# Fitting a nanobody to an exposed strand and a proline-rich loop

How do you grip a protein surface made of exposed backbone, a proline-rich loop and a helix that mixes greasy side chains with charged ones? The backbone needs hydrogen-bond partners, the nonpolar patches need cover, and any charge taken out of water needs compensation. That is the problem posed by our target, Sjogrens syndrome scleroderma autoantigen 1 from Thermoprotei.

Here is the target: MEAEVDPVKKMAELIKAGAVMLAETCPYPGCGLPLFRLKTGEVVCPVHGRVYLVKTEEEARAVKTSVSLAMTLDRIEERALMEMNAMLSERGEIDPTELIRWLEVVERVRRIKSVIASRPSSTK

And here is the starting nanobody: QLQLVESGGGLVQAGGSMRLSCAASGSIINDAMGWHRQAPGKQRELVAVIYNGRTVYDDSVKGRFTISRDNTKNTVYLQMNSLKVEDTAVYYCMRAMVDGPMIVYWGQGTQVTVSS

Here is the predicted structure of the unmutated complex.
């Protein structure tokens, strides 16, 4: 059974947070919800998350490169949080060495993300 | 420069038919392809999407519009029959990569005007 997201509630949260409704709508088959631009400049579908609007292959390639790395970093961070949460939920003593290693993973991921965000979109 | 180029729009009388085409510069076989439209003063709305052999239509066009694709020509079509004045809008071709990050290409749009 699919997890249900209430699109009306999600849109209300976005508007309350100051996001601006765009003319464009989500292209995911069966969706069609309006897209929103967040105060950060990011474009999102209320249900499907981040959407990247492009017109040329050059723009798409730049997005694919940045997104591929950023997505991998996000997945690493999510996994690290899951592992740390699992340690906290288990009976017994927490191994501080393992916890510190996961915290270092998160710190490095966020540092790399910061570097990517500051890079120009050109070929270097 | 442009990834998507729409064509086929113009003026048509109510009850008539029109076929829109959208040529992509690269392979579309793994993408969601579709059409959206925007009437003056209104928000852009989904008209039709085709992905992985499935089609989805807005209720206002079901039975009248048909989306199709020719992957060998990297082209998506919208056949519009029994046109109504309320179908008047700028029609935009859409190409979306929906596996992984959602990257969406939009065309420049083509005007469709339905006269009574």
């Amino acid at each position: 059974m699919e997890a249900e997201v209430d699109p009306v509630k999600k849109m209300a949260e976005l508007i309350k947070a100051g996001a601006v409704m765009l003319a464009e709508t989500c292209p995911y088959p069966g969706c069609g919800l309006p897209l929103f631009r967040l105060k950060t400049g990011e474009v999102v579908c209320p249900v499907h998350g981040r959407v990247y609007l492009v017109k040329t292959e050059e723009e798409a390639r730049a997005v694919k490169t940045s997104v591929s790395l950023a997505m991998t970093l996000d997945r690493i961070e999510e996994r690290a949080l899951m592992e740390m949460n699992a340690m906290l939920s288990e009976r017994g003593e927490i191994d501080p060495t393992e916890l510190i290693r996961w915290l270092e993973v998160v710190e490095r991921v966020r540092r790399i993300k910061s570097v990517i965000a500051s890079r120009p979109s050109s070929t270097k | 420069q442009l990834q998507l180029v729409e064509s086929g729009g113009g003026l048509v009388q109510a009850g008539g038919s029109m076929r829109l085409s959208c040529a992509a510069s690269g392979s579309i076989i793994n993408d969601a392809m579709g059409w959206h439209r925007q009437a003056p003063g209104k928000q852009r709305e989904l008209v039709a999407v085709i992905y992985n052999g499935r089609t989805v239509y807005d209720d206002s066009v079901k039975g009248r519009f048909t989306i199709s694709r020719d992957n060998t020509k990297n082209t998506v079509y919208l056949q519009m029959n029994s046109l109504k004045v309320e179908d008047t809008a700028v029609y935009y071709c859409m190409r979306a990569m929906v596996d992984g990050p959602m990257i969406v290409y939009w065309g420049q749009g083509t005007q469709v005007t339905v006269s009574s």

Every structure and outcome we discuss is computed, and none comes from an experiment. Residues are numbered sequentially along each chain, without an antibody numbering scheme.

In the starting model, the binder's CDR3 lies alongside an extended stretch of the target, with binder M102 and V104 making backbone hydrogen bonds to target Y52 and V54. Neighboring CDR3 side chains reach the target helix at E57, A60, V63, K64 and V67. The target loop carrying P27, Y28 and P29 meets all three CDRs. Each trial mutates the working design, meaning the best one so far, and is judged against it.

## 1. V49I/M102I

Binder V49, in CDR2, rests on target P29. Binder M102, in CDR3, lies among target C26, P27, Y28, H48 and V51. With isoleucine at both positions, predicted affinity rises, and this becomes the working design.

I49 still meets P29. I102 gives up C26 and Y28 but keeps the rest, including its backbone bond to target Y52. Elsewhere, binder V98 reaches target P29 and binder W106 reaches target L53. A stiffer side chain at 102 or an extra carbon at 49 may improve the fit, but we cannot divide the credit.

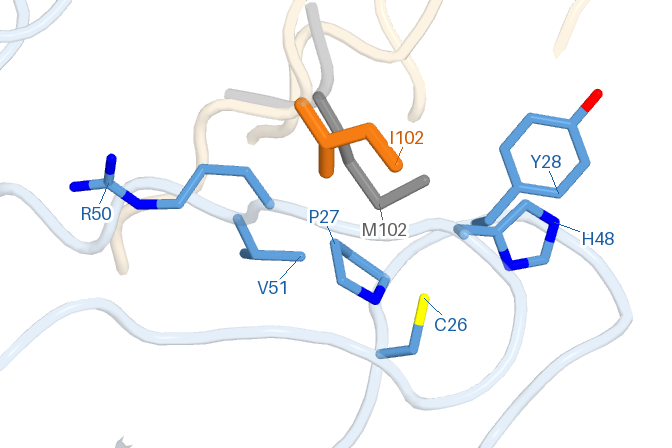
M102I among target P27, Y28, H48 and V51, with the old side chain gray, the new one orange and target residues blue. Each close-up shows one of several predicted models, with close polar atoms joined by dashes; the text counts only contacts that most of the models share.

## 2. P101F

Binder P101 sits just before the paired stretch of CDR3, touching target Y52 and V67. Phenylalanine here is predicted to destabilize the complex.

Yet F101 keeps both partners and adds target K64 and M71, while binder I102 gains a backbone bond to target R50. Binder V98 does lose target P29. Perhaps proline's restraint on the loop is worth more than the added contact.

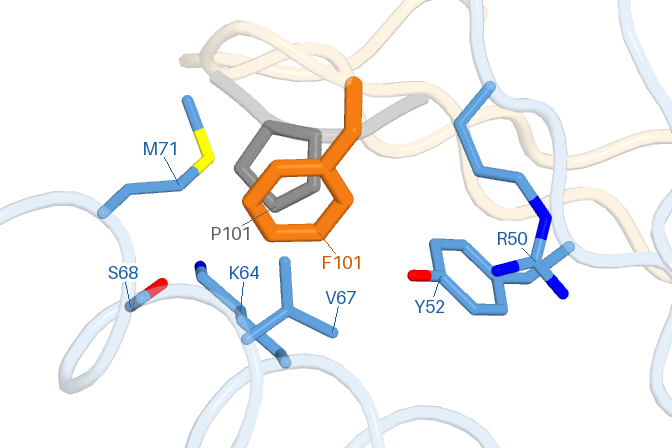
P101F beside target Y52, K64, V67 and M71.

## 3. Y51W/P101I

Now we enlarge binder Y51, a CDR2 ring lying on target P29, and put isoleucine in place of the proline that meets target Y52 and V67. Computed binding goes down.

W51 stays on P29, but I101 holds only V67, and binder V98 slips off P29. A looser CDR3 is a plausible cause, although this pair cannot tell us what the tryptophan contributes.

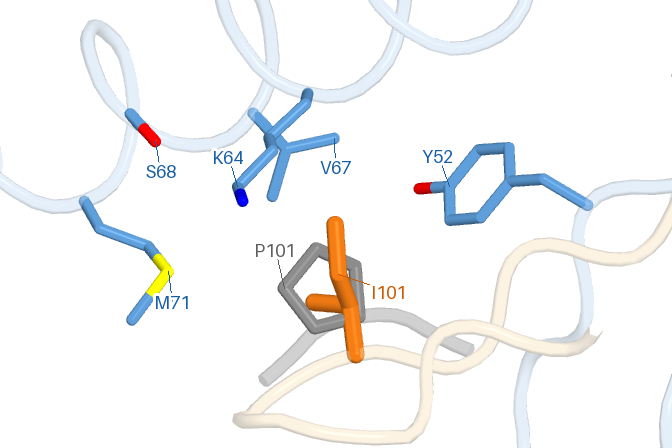
P101I near target Y52, K64 and V67.

## 4. M94F/V104F

Both of these CDR3 residues touch target P27, and V104 also meets target L53 while pairing with the target backbone. Making both phenylalanine is expected to hurt.

F104 preserves the backbone bonds and extends to target L35 and V51, whereas F94 only grazes P27. Two rings may be too much bulk around the same proline, though either mutation could be responsible.

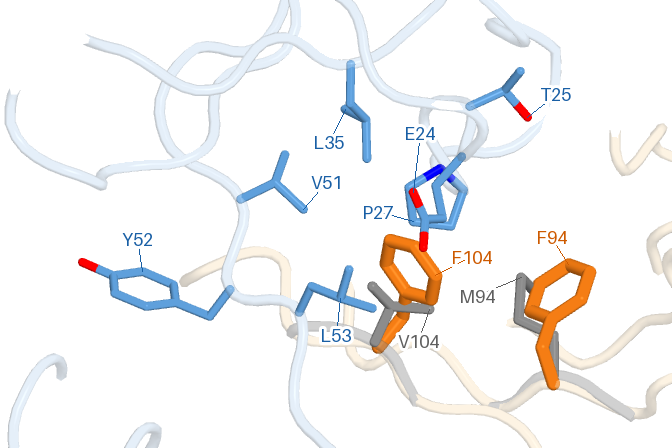
M94F/V104F with target P27, L35, V51 and L53.

## 5. A96I

Binder A96, in CDR3, offers just a methyl group to target P27. When it grows to isoleucine, predicted affinity falls.

I96 still touches P27, but binder M94 and I102 both lose that proline, and binder V98 loses target P29. The larger side chain seems to act as a wedge, holding the target loop away from its other partners.

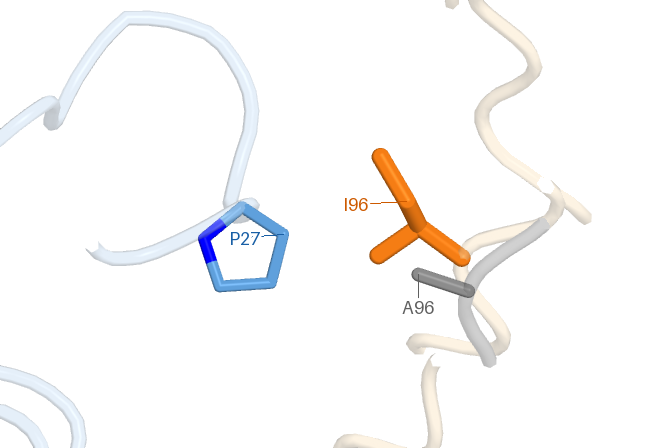
A96I against target P27.

## 6. P101I

Here isoleucine alone replaces the binder proline that lies against target Y52 and V67. The mutation is predicted to impair binding.

I101 keeps V67 and loses Y52, while binder I102 picks up target Y28. So this mutation carries a cost even without the tryptophan of trial 3, consistent with proline helping to shape the loop.

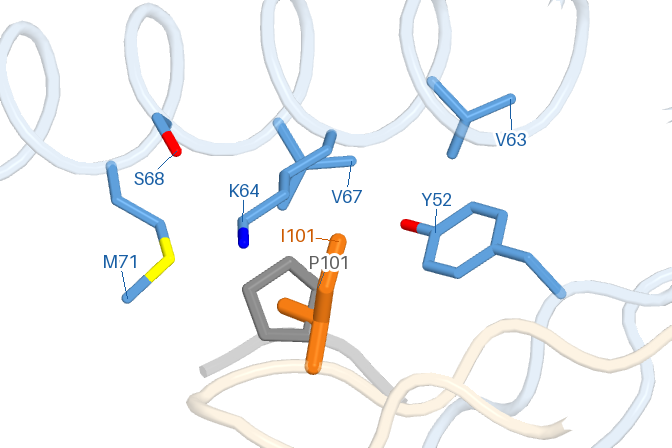
P101I with target Y52, V63, K64 and V67.

## 7. P101N

What about a small polar side chain facing target Y52 and V67? With asparagine at binder position 101, computed binding goes down.

N101 retains both partners, and binder M97 gains target A60, so the contacts do not explain the result. Aromatic, branched and polar replacements all give up the ring that restricts proline's backbone rotation, and that is the likeliest common cause.

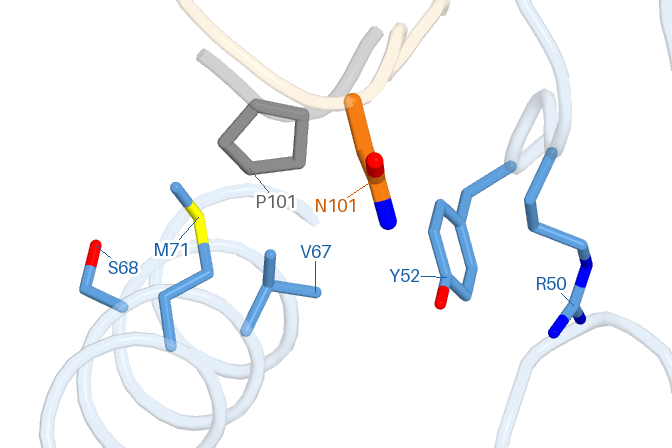
P101N near target R50, Y52 and V67.

## 8. Y105D

Binder Y105, at the end of CDR3, spreads across target V54, K55, T56, E57 and A60. Exchanging it for aspartate is predicted to destabilize the complex severely.

The variant has no reliable placement on the target, so we have no new contacts to read. We can infer two problems: aspartate is too short to cover that surface, and it brings a negative charge close to target E57.

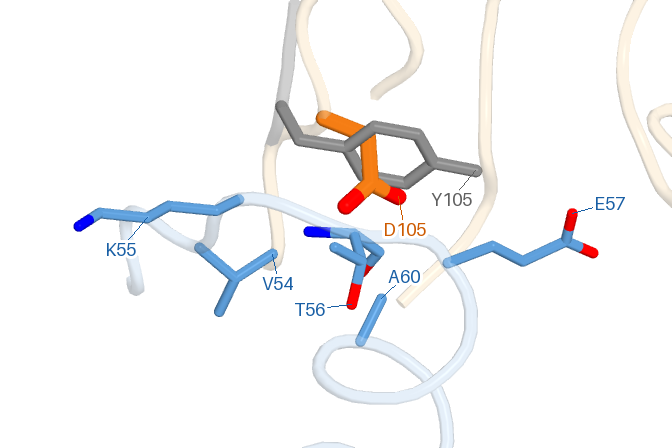
Y105D laid onto the earlier design's pose, beside target V54, E57 and A60.

## 9. A96V/I102K

Binder A96 touches target P27, and binder I102 nestles against target P27, H48 and V51. With valine at the first and lysine at the second, predicted affinity falls sharply.

No dependable arrangement of the complex emerges. Valine may crowd P27, as isoleucine appears to in trial 5, and lysine would bring a charge into largely nonpolar surroundings. Their shares of the loss are unknown.

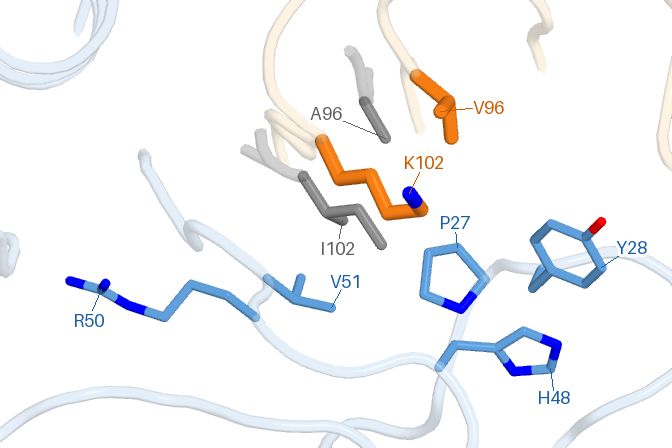
A96V/I102K with target P27, H48, R50 and V51.

## 10. I49L

Binder I49 leans on target P29, and leucine offers the same atoms with the branch moved outward. This mutation is expected to hurt.

L49 still reaches P29, but binder S25 loses a hydrogen bond to target E57, and binder W106 leaves target L53. Those losses lie away from the mutation, suggesting that branching here influences how the whole nanobody sits.

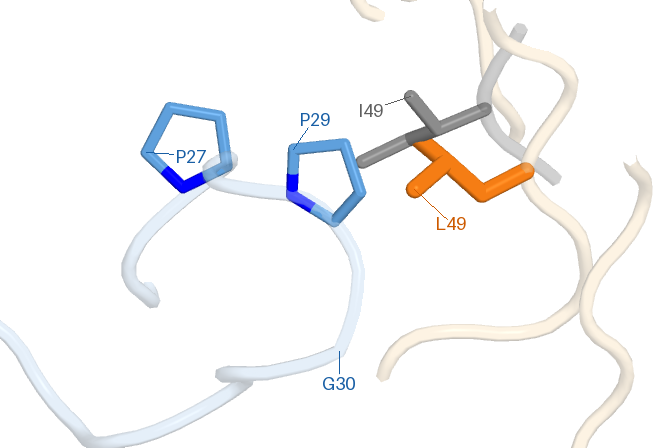
I49L next to target P27, P29 and G30.

## 11. Y105R

We return to the binder tyrosine covering target V54 through E57 and A60, and try arginine. Computed binding goes up, and R105 joins the working design.

The arginine keeps contact with V54 and A60 and forms a salt bridge with E57, although binder S25 loses its hydrogen bond to that glutamate. Its long aliphatic stem probably replaces some of the ring's packing while its tip complements the charge. That reading also fits the opposite result with aspartate.

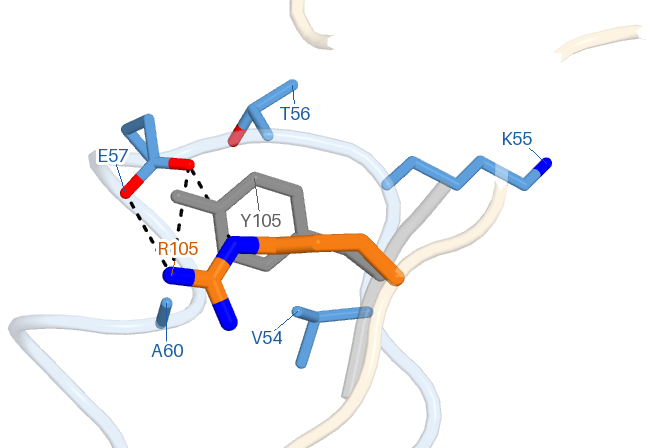
Y105R with target V54, E57 and A60.

## 12. I103W

Binder I103 fits between the target's extended stretch and its helix, touching Y52, V54, A60, V63 and K64. Tryptophan here is predicted to impair binding greatly.

The variant cannot be placed with confidence. Isoleucine is already well surrounded, so an indole probably cannot fit without disturbing the backbone pairing on either side.

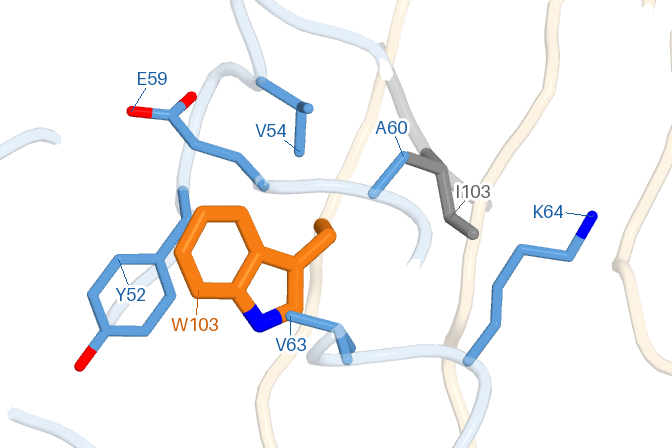
I103W among target Y52, V54, A60, V63 and K64.

## 13. Y51F/R105T

This pair removes the hydroxyl from binder Y51, on target P29, and shortens binder R105, which meets target V54, A60 and E57. Computed binding goes down steeply.

F51 remains on P29. T105 touches V54 and hydrogen-bonds to its backbone, but the salt bridge and the A60 contact disappear, as does a bond from binder Q3 to the backbone of target E57. The visible losses point toward position 105, though we cannot exclude a role for the missing hydroxyl.

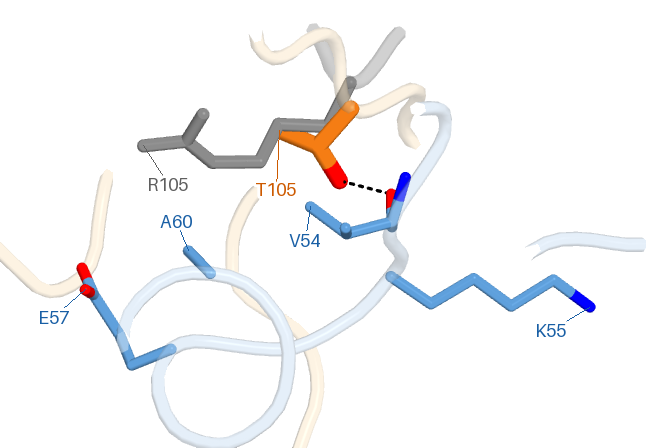
R105T beside target V54, E57 and A60.

## 14. I102E

Binder I102, against target P27, H48 and V51, now becomes glutamate. We see a large fall in predicted affinity.

The model offers no trustworthy bound structure. A carboxylate is costly to remove from water, and this mostly nonpolar niche probably offers little in return. Since the mutation comes alone, it shows that position 102 is sensitive in its own right.

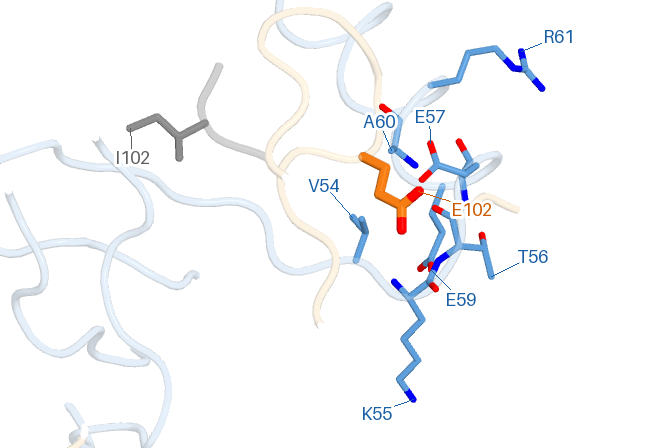
I102E laid onto the earlier design's pose, with target V54, E57, A60 and R61 drawn.

## 15. I102F/R105I

Phenylalanine replaces the binder isoleucine at target P27, H48 and V51, while isoleucine replaces the arginine paired with target E57. Together they are expected to hurt badly.

How this variant would sit is unresolved. The ring may be too bulky at 102, and isoleucine cannot form a salt bridge at 105, but the trial does not separate these effects.

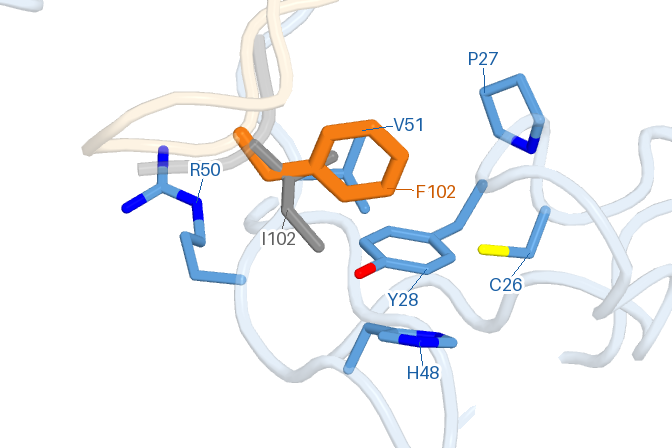
I102F among target P27, Y28, H48 and V51.

## 16. Y51L/G100P

Binder Y51 lies on target P29, whereas binder G100, in CDR3, has no consistent target partner. Changing them to leucine and proline is predicted to destabilize the complex strongly.

There is no convincing geometry to inspect. Leucine removes an aromatic face of the kind that often suits proline rings, and proline at 100 may forbid a turn that glycine allows. Either could account for the loss.

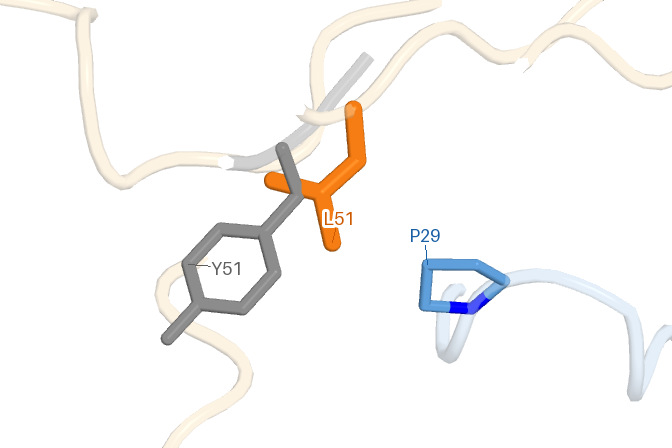
Y51L beside target P29.

## 17. V56Y

Binder V56, in CDR2, only brushes target P29 and G30. Tyrosine here is predicted to improve binding, and we carry it into the working design.

Y56 settles against P29, joining binder I49 and Y51 around that proline. The larger side chain likely closes a gap that valine leaves open, presenting a flat aromatic surface to the proline ring.

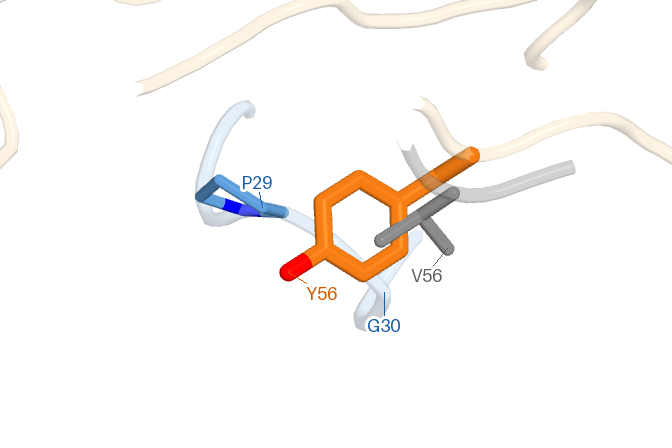
V56Y next to target P29 and G30.

## 18. R95Y

Binder R95, in CDR3, lies against target E57 and forms a salt bridge with it. With tyrosine in its place, computed binding is essentially unchanged, and the working design keeps arginine.

Y95 finds no lasting target contact, and binder W106 loses target L53. This salt bridge appears dispensable, perhaps because binder R105 already pairs with the same glutamate.

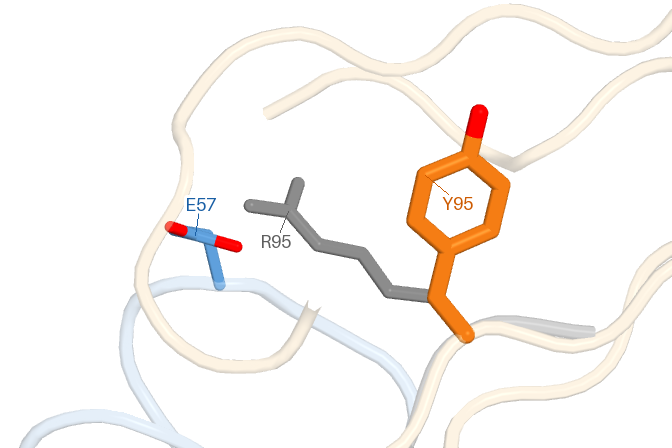
R95Y near target E57.

## What the predictions favor

The best design overall carries V49I/V56Y/M102I/Y105R. Its predicted binding is far better than that of the start, and its modelled interface is moderately confident.

Its sequence is: QLQLVESGGGLVQAGGSMRLSCAASGSIINDAMGWHRQAPGKQRELVAIIYNGRTYYDDSVKGRFTISRDNTKNTVYLQMNSLKVEDTAVYYCMRAMVDGPIIVRWGQGTQVTVSS

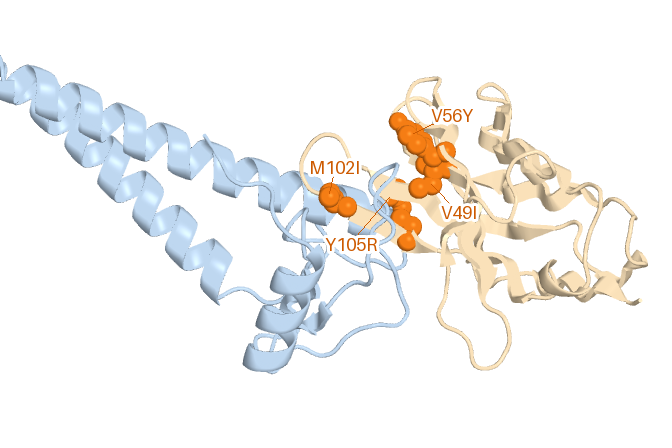
The whole final complex, with the target pale blue, the binder pale orange and the side chains that differ from the start as orange spheres.

So what does this target want? The predictions favor a CDR3 whose residues 102 to 104 run along the backbone of target Y52 and V54, carrying medium-sized nonpolar side chains: isoleucine, isoleucine and valine. They favor proline at binder 101 and a small alanine at binder 96, where space beside target P27 seems tight. At binder 105 they prefer arginine, which covers target V54 and A60 and complements E57. Around target P29 they favor isoleucine over leucine at binder 49 and tyrosine at 56. Binder Y51 stays too, although its replacements are tested only in pairs.

They argue against acidic residues at binder 102 or 105, extra bulk at 96 or 103, and replacing P101. More tentatively, since the evidence comes from paired mutations, they discourage rings at binder 94, 102 and 104, lysine at 102, proline at 100 and short side chains at 105. Added size is expected to help at the loosely covered CDR2 edge, while the center of the interface favors side chains that fit the space already there.